Minibinder substitutions against a xylose isomerase-like TIM barrel protein

A phenylalanine in a loop just beyond a helix was the most distinctive residue of the site. The target was a xylose isomerase-like TIM barrel domain-containing protein from a Verrucomicrobiota bacterium, possibly one domain of it, and the binder was a 93-residue minibinder. All structures and binding outcomes here were predicted by computer, and none was measured.

Target sequence: MLDEIAAPHVGYWHDMGHIQIKENLGFLDHAEWLRTIAHRTIGCHMQDVNWPGQDHQPPFLGDMKLEPLTRLLPENCQIVWELSPRLSSEEVIQSRGIWKERFGE

Starting binder: SHRRLSVAQMRQVLEYLTDYVKNNPHFDDNFIDILEMFAEVVAAQRGEEGVEEIAREFFDILAEVDRRYEANAKNPSDERNARRVRYMMKQLA

The predicted pose of the binder on its target:
Amino acid sequence: MLDEIAAPHVGYWHDMGHIQIKENLGFLDHAEWLRTIAHRTIGCHMQDVNWPGQDHQPPFLGDMKLEPLTRLLPENCQIVWELSPRLSSEEVIQSRGIWKERFGE
Amino acid sequence: SHRRLSVAQMRQVLEYLTDYVKNNPHFDDNFIDILEMFAEVVAAQRGEEGVEEIAREFFDILAEVDRRYEANAKNPSDERNARRVRYMMKQLA
Repeated sequence: MLDEIAAPHVGYWHDMGHIQIKENLGFLDHAEWLRTIAHRTIGCHMQDVNWPGQDHQPPFLGDMKLEPLTRLLPENCQIVWELSPRLSSEEVIQSRGIWKERFGE
Repeated sequence: SHRRLSVAQMRQVLEYLTDYVKNNPHFDDNFIDILEMFAEVVAAQRGEEGVEEIAREFFDILAEVDRRYEANAKNPSDERNARRVRYMMKQLA
């Protein structure tokens, strides 16, 4: 992941799932990474992860402590959801509902 | 510095990897990245009790992935990823 930091003229897009997997395997602290890279962060591919590597889960329905991590994103960060095409409508609706409850969207 | 995994956690990773290989006909770059990271974890902890058995099981998973690439690789990305897997196998041997 560190090797994927863009050149200074290009902003950083944070992949919530890939970094969580690196944390799950012991390679970094996700929250500290977000704090460290925040000044370069312009966007986020949002997802949840079931431990250790099952990514593309609906936000709040996986194993991540997603709310505190998401609150570490910069105020102007663009958030794009990356969901599995196999999700049911009920899962998406539940996930969106929890998201609205926590972040007021 | 990275945190260590327990043997129980390593076995859960092995179960995840085994299920992934069983259920996915194609391996994307993210999966190969996971294999590489786990290879580093195993190598770093190989002297610890129970980790040698983990390493042998992981090698069998890598061998299956390698065999699938040998049978199906069709483009430069697949060839690159096959070389990554073979390197991991050599390091674990």

At the start, the binder's N-terminal loop lay against target G26 and F27, helix 1 against the target loop W51–G53, and helix 2 against target H18, I21, K22, L25 and F27. Each round made substitutions in the incumbent, the best binder so far, and was judged against it.

1. Y16R, in helix 1, made predicted binding much weaker. The tyrosine had rested on target P52 and G53 and hydrogen-bonded to the G53 backbone, whereas the arginine variant could not be placed reliably. A flexible, charged chain was probably a poor replacement for a flat ring against proline.

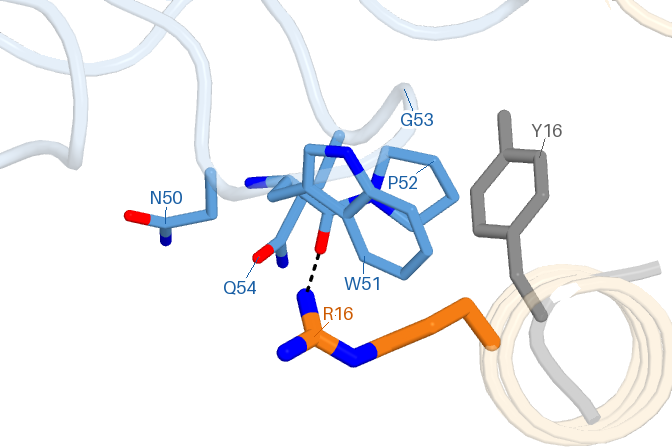
Y16R beside target W51, P52 and G53, with the old side chain in gray, the new one in orange and target residues in blue. Throughout, dashed lines are the polar contacts of just the one model drawn; the text goes by what most predictions agree on, which may be fewer bonds.

2. H2V was predicted to be neutral and was not kept. Histidine and valine at this loop position both lay against target F27, suggesting that the contact did not require a ring.

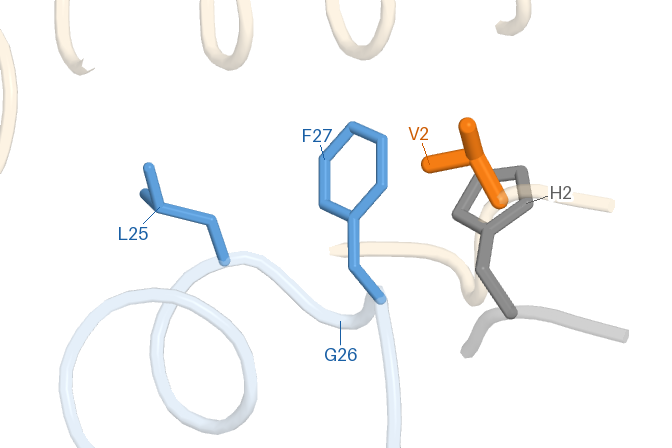
H2V with target L25, G26 and F27.

3. With L5V and E40Y, computed binding went down. In the loop, L5 had grazed target N24 and L25, while valine brushed only L25. In helix 2, tyrosine met target F27 as glutamate had. These small differences did not explain the decline or assign it to either substitution.

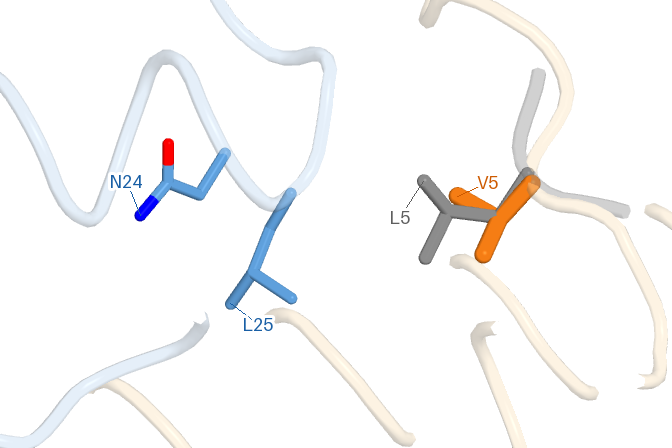
L5V near target N24 and L25.

4. L5E was predicted to boost binding, and the variant became the incumbent. The glutamate only skimmed target L25, G26 and F27, but the binder shifted. Its V13 gained packing against target L25 and F27, and its Y16 against I21. In exchange, binder Q9 left target W51, V13 left P52, and Y16 lost its hydrogen bond to G53. The benefit may have come from this new hydrophobic seating more than from the glutamate's own contacts.

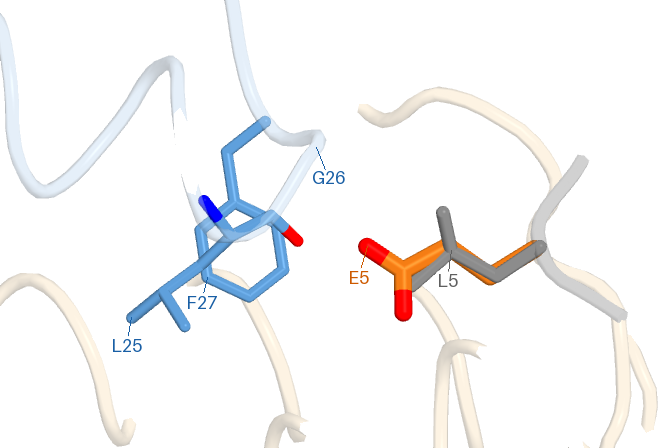
L5E beside target L25, G26 and F27, with the old binder overlaid on the new pose.

5. R3L with N30Y was predicted to be strongly deleterious. Loop residue R3 had lain against target F27 and L28, while N30 in helix 2 had touched target H18 and hydrogen-bonded to K22. No dependable pose emerged. Tyrosine may have been too bulky for that polar spot, though losing the arginine could also have been responsible.

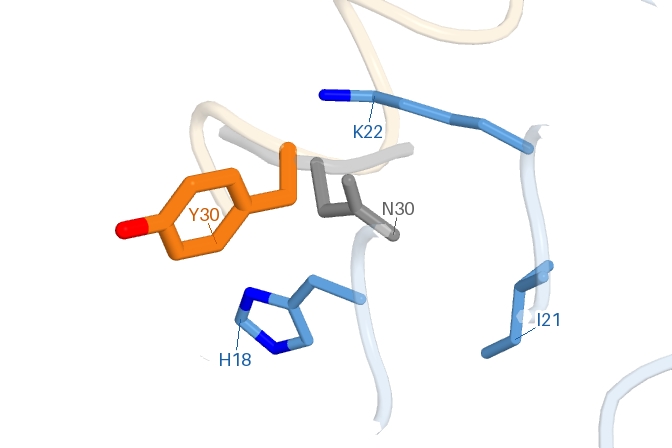
N30Y near target H18, I21 and K22, with the variant placed on the earlier pose.

6. I34S sent computed binding sharply down. This helix 2 isoleucine had nestled against target K22 and L25, and with serine the binder's placement became uncertain. A small, polar side chain presumably could not cover the leucine and the aliphatic part of the lysine.

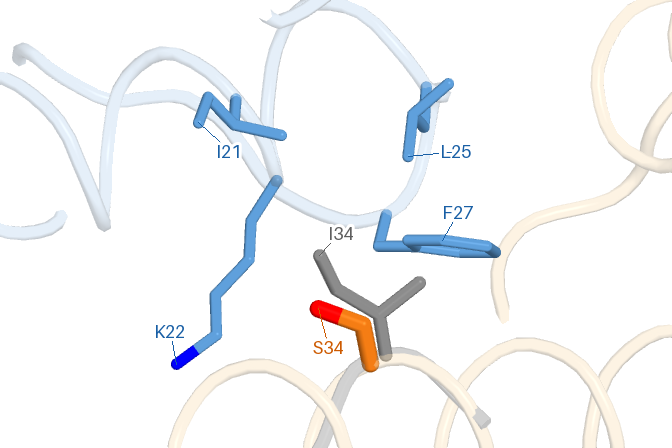
I34S with target I21, K22, L25 and F27, shown on the earlier pose.

7. Predicted binding was far weaker with V13L. From helix 1, valine had packed against target L25 and F27, but the leucine variant had no well-defined pose. Both residues are hydrophobic, so the likely problem was fitting a longer side chain into the same space.

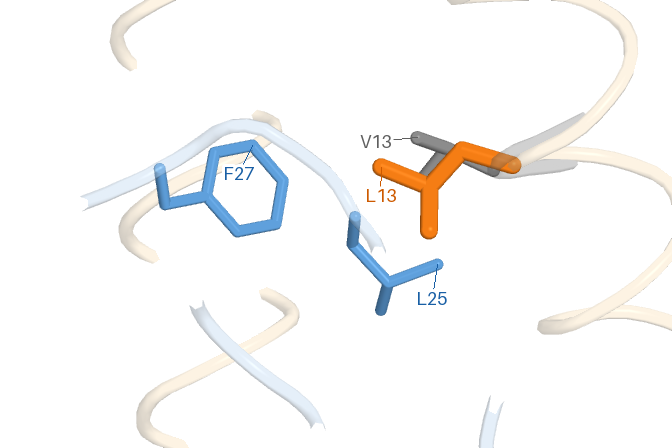
V13L next to target L25 and F27, superimposed on the earlier pose.

8. Together, E5R and N30D were predicted to diminish binding greatly. The arginine hydrogen-bonded to the backbone of target L25 and G26 and lay over G26 and F27, all of which glutamate had only skimmed. The aspartate kept the packing against target H18, added a hydrogen bond to it, and replaced the hydrogen bond to K22 with a salt bridge. Binder V41, however, lost target F27. That loss may have outweighed the polar gains, although the contacts did not fully explain so large a drop.

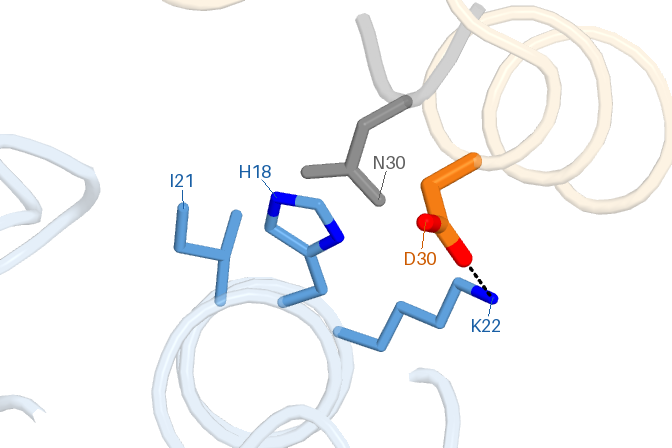
N30D beside target H18, I21 and K22.

9. S1D and M37L brought computed binding down steeply. Terminal S1 had made no lasting contact, whereas M37 in helix 2 had spanned target K22 and F27. The variant could not be positioned with confidence. Exchanging flexible methionine for branched leucine was the likelier cause, but it was not tested alone.

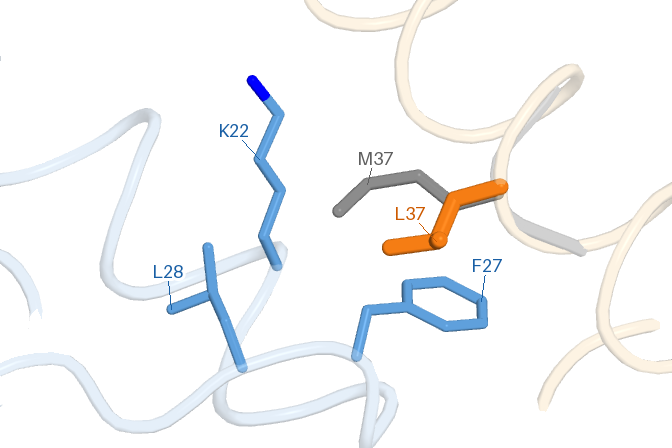
M37L near target K22, F27 and L28, drawn on the earlier pose.

10. E5F with F38M was predicted to be beneficial, and both passed into the new incumbent. Where glutamate had made only glancing contact, F5 packed against target G26 and F27. In helix 2, M38 retained the contact that phenylalanine had made with target F27. An aromatic ring plausibly suited the exposed glycine backbone and the neighbouring ring, and methionine may have eased the fit, but their contributions could not be separated.

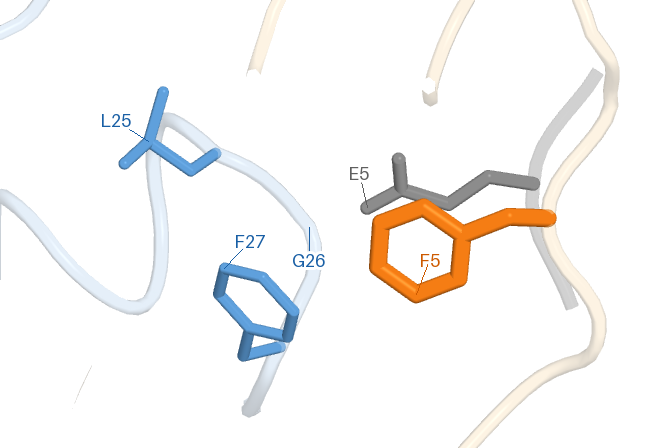
E5F with target L25, G26 and F27.

11. V13A plus M37I left predicted binding much weaker. Alanine gave up valine's contact with target F27 and merely grazed L25, while isoleucine kept target F27 but lost K22. Binder M38 and V41 also came away from F27, so the pair appeared to loosen the hydrophobic cluster around that ring.

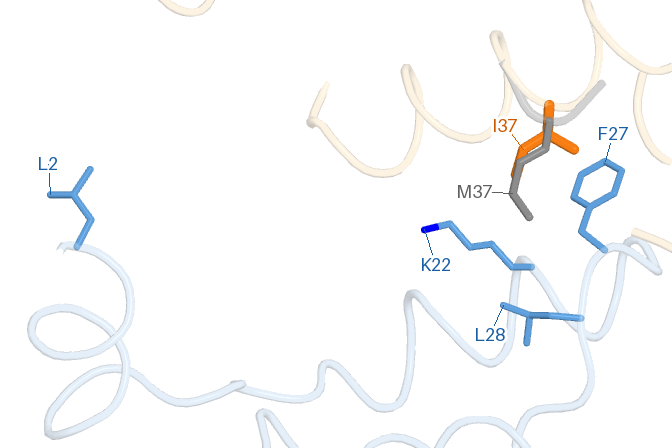
M37I among target K22, F27 and L28.

12. Computed binding went down with S1M and F5R. Position 1 had no stable contact in either form. Arginine preserved the packing against target G26 and F27 and added hydrogen bonds to the L25 and G26 backbone, yet binder V41 lost target F27. The same loss had accompanied R5 in round 8, hinting that arginine bonded to this loop at the expense of helix 2 packing.

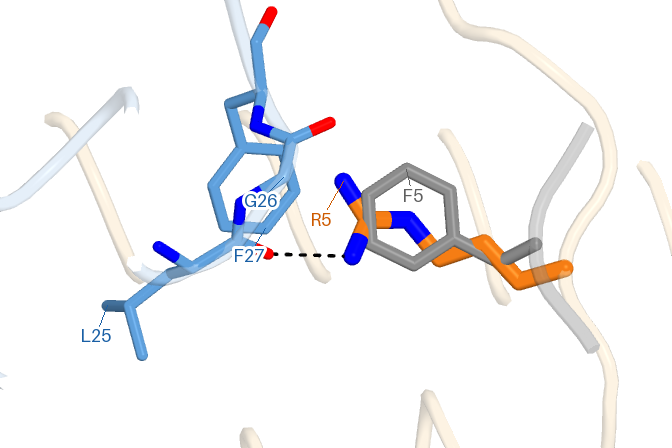
F5R beside target L25, G26 and F27.

13. R80W, in helix 4, left predicted binding essentially unchanged and was not carried forward. Neither side chain engaged the target consistently, as expected for a position outside the interface. Binder R3 gained a hydrogen bond to the backbone of target F27, with no evident benefit.

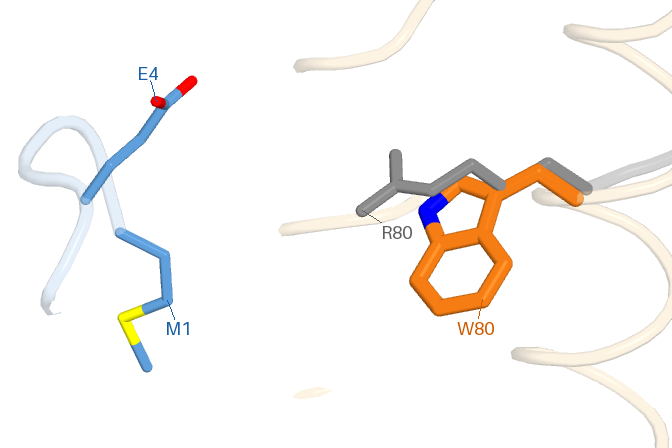
R80W with target M1 and E4.

14. I34F and E36V, both in helix 2, were predicted to be highly deleterious. I34 had sat against target K22 and L25, E36 had had no regular partner, and the variant found no reliable placement. Taken with round 6, this suggested that position 34 needed a medium-sized aliphatic residue, though E36V may have contributed.

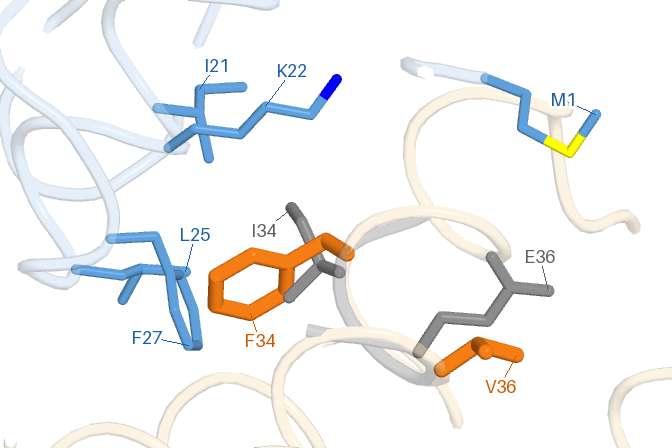
I34F and E36V with target I21, K22, L25 and F27, shown on the earlier pose.

15. Y16W was predicted to diminish binding. Tyrosine had covered target I21 and L25; tryptophan kept I21, reached P52 and G53, and hydrogen-bonded to the G53 backbone. The binder shifted, bringing its Q9 onto target W51 and its V13 from F27 onto P52, while its F5 traded G26 and F27 for L25. Contact with the W51 loop apparently did not repay what was lost around F27.

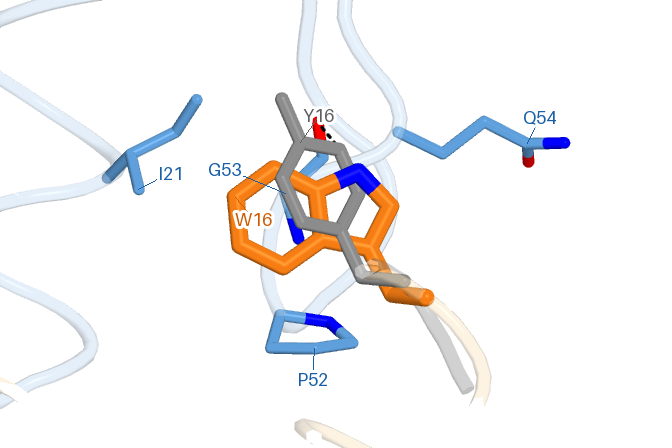
Y16W near target I21, P52 and G53, with the old binder overlaid on the new pose.

16. After D33Y, computed binding fell a long way. The helix 2 aspartate had lain against target K22 and formed a salt bridge with it. Tyrosine instead met target L25 and F27, with the binder in a different pose. The charge pair had probably helped hold the helix in register.

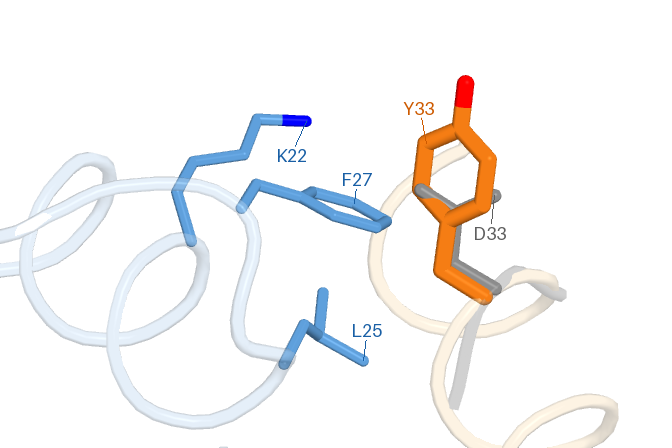
D33Y with target K22, L25 and F27, the old binder superimposed on the new pose.

17. S1H combined with M38I gave far weaker predicted binding. Histidine brushed target G26, where serine had had no steady partner, and position 38 moved from target F27 to L25. In the shifted pose, binder F5 gained target L25, I34 gained I21, and N30 hydrogen-bonded to H18, but F5 lost G26 and both F5 and V13 lost F27. Beta-branched isoleucine may have fitted poorly beside that ring, although its effect was not isolated.

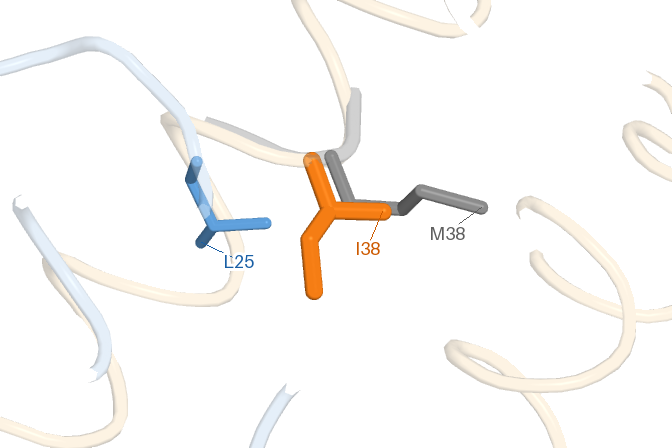
M38I beside target L25, with the old binder placed on the new pose.

18. E36I with M37V was predicted to be deleterious. Position 36 still made no consistent contact, and valine at 37 kept target F27 while exchanging K22 for L25. The binder shifted so that its Q9 met target W51 and its V13 met W51 and P52. Meanwhile, F5 and V13 left target F27, and F5 also left G26. As in round 15, moving toward the W51 loop seemed a poor trade.

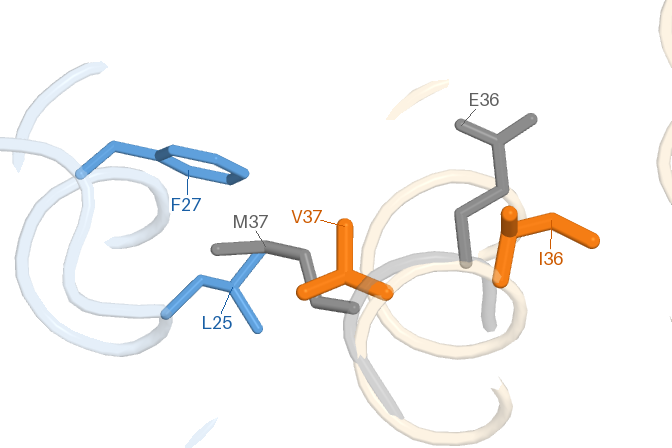
M37V and E36I with target L25 and F27, the old binder overlaid on the new pose.

The best design overall was the incumbent from round 10. It differed from the start by L5F, reached by way of glutamate, and F38M. Its predicted binding was far stronger than that of the starting binder, and its interface was modelled with confidence.

Final binder: SHRRFSVAQMRQVLEYLTDYVKNNPHFDDNFIDILEMMAEVVAAQRGEEGVEEIAREFFDILAEVDRRYEANAKNPSDERNARRVRYMMKQLA

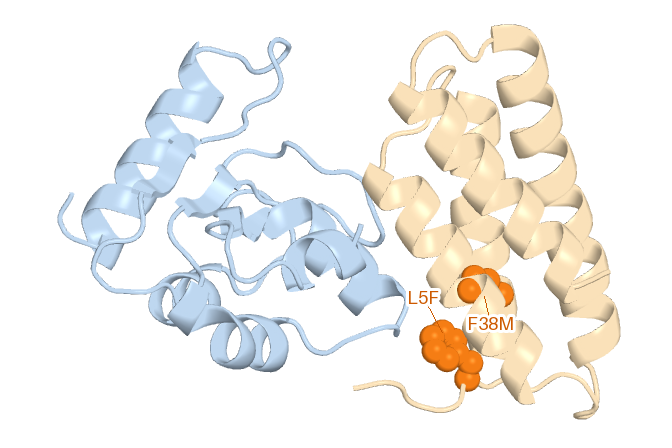
The whole final complex, with the target in pale blue, the binder in pale orange and the substituted side chains F5 and M38 as orange spheres.

The predictions favored a binder that surrounded target F27 with hydrophobic side chains: an aromatic ring at position 5 that also covered G26, compact valines at 13 and 41, and flexible methionines at 37 and 38. Along the adjoining target helix, they favored tyrosine at binder position 16 against I21 and L25, and isoleucine at 34 against K22 and L25. Target K22 was also held by a salt bridge from binder D33 and a hydrogen bond from N30, which rested on target H18. Binder Q12 maintained contact with target W51.

The predictions argued against resizing binder V13 or I34, branching at 37 or 38, putting arginine at 5 or 16, and placing bulky rings at 30 or 33, although several of these lessons rested on paired substitutions. Extra hydrogen bonds or closer contact with the W51 loop did not improve predicted binding when packing around target F27 was lost along the way.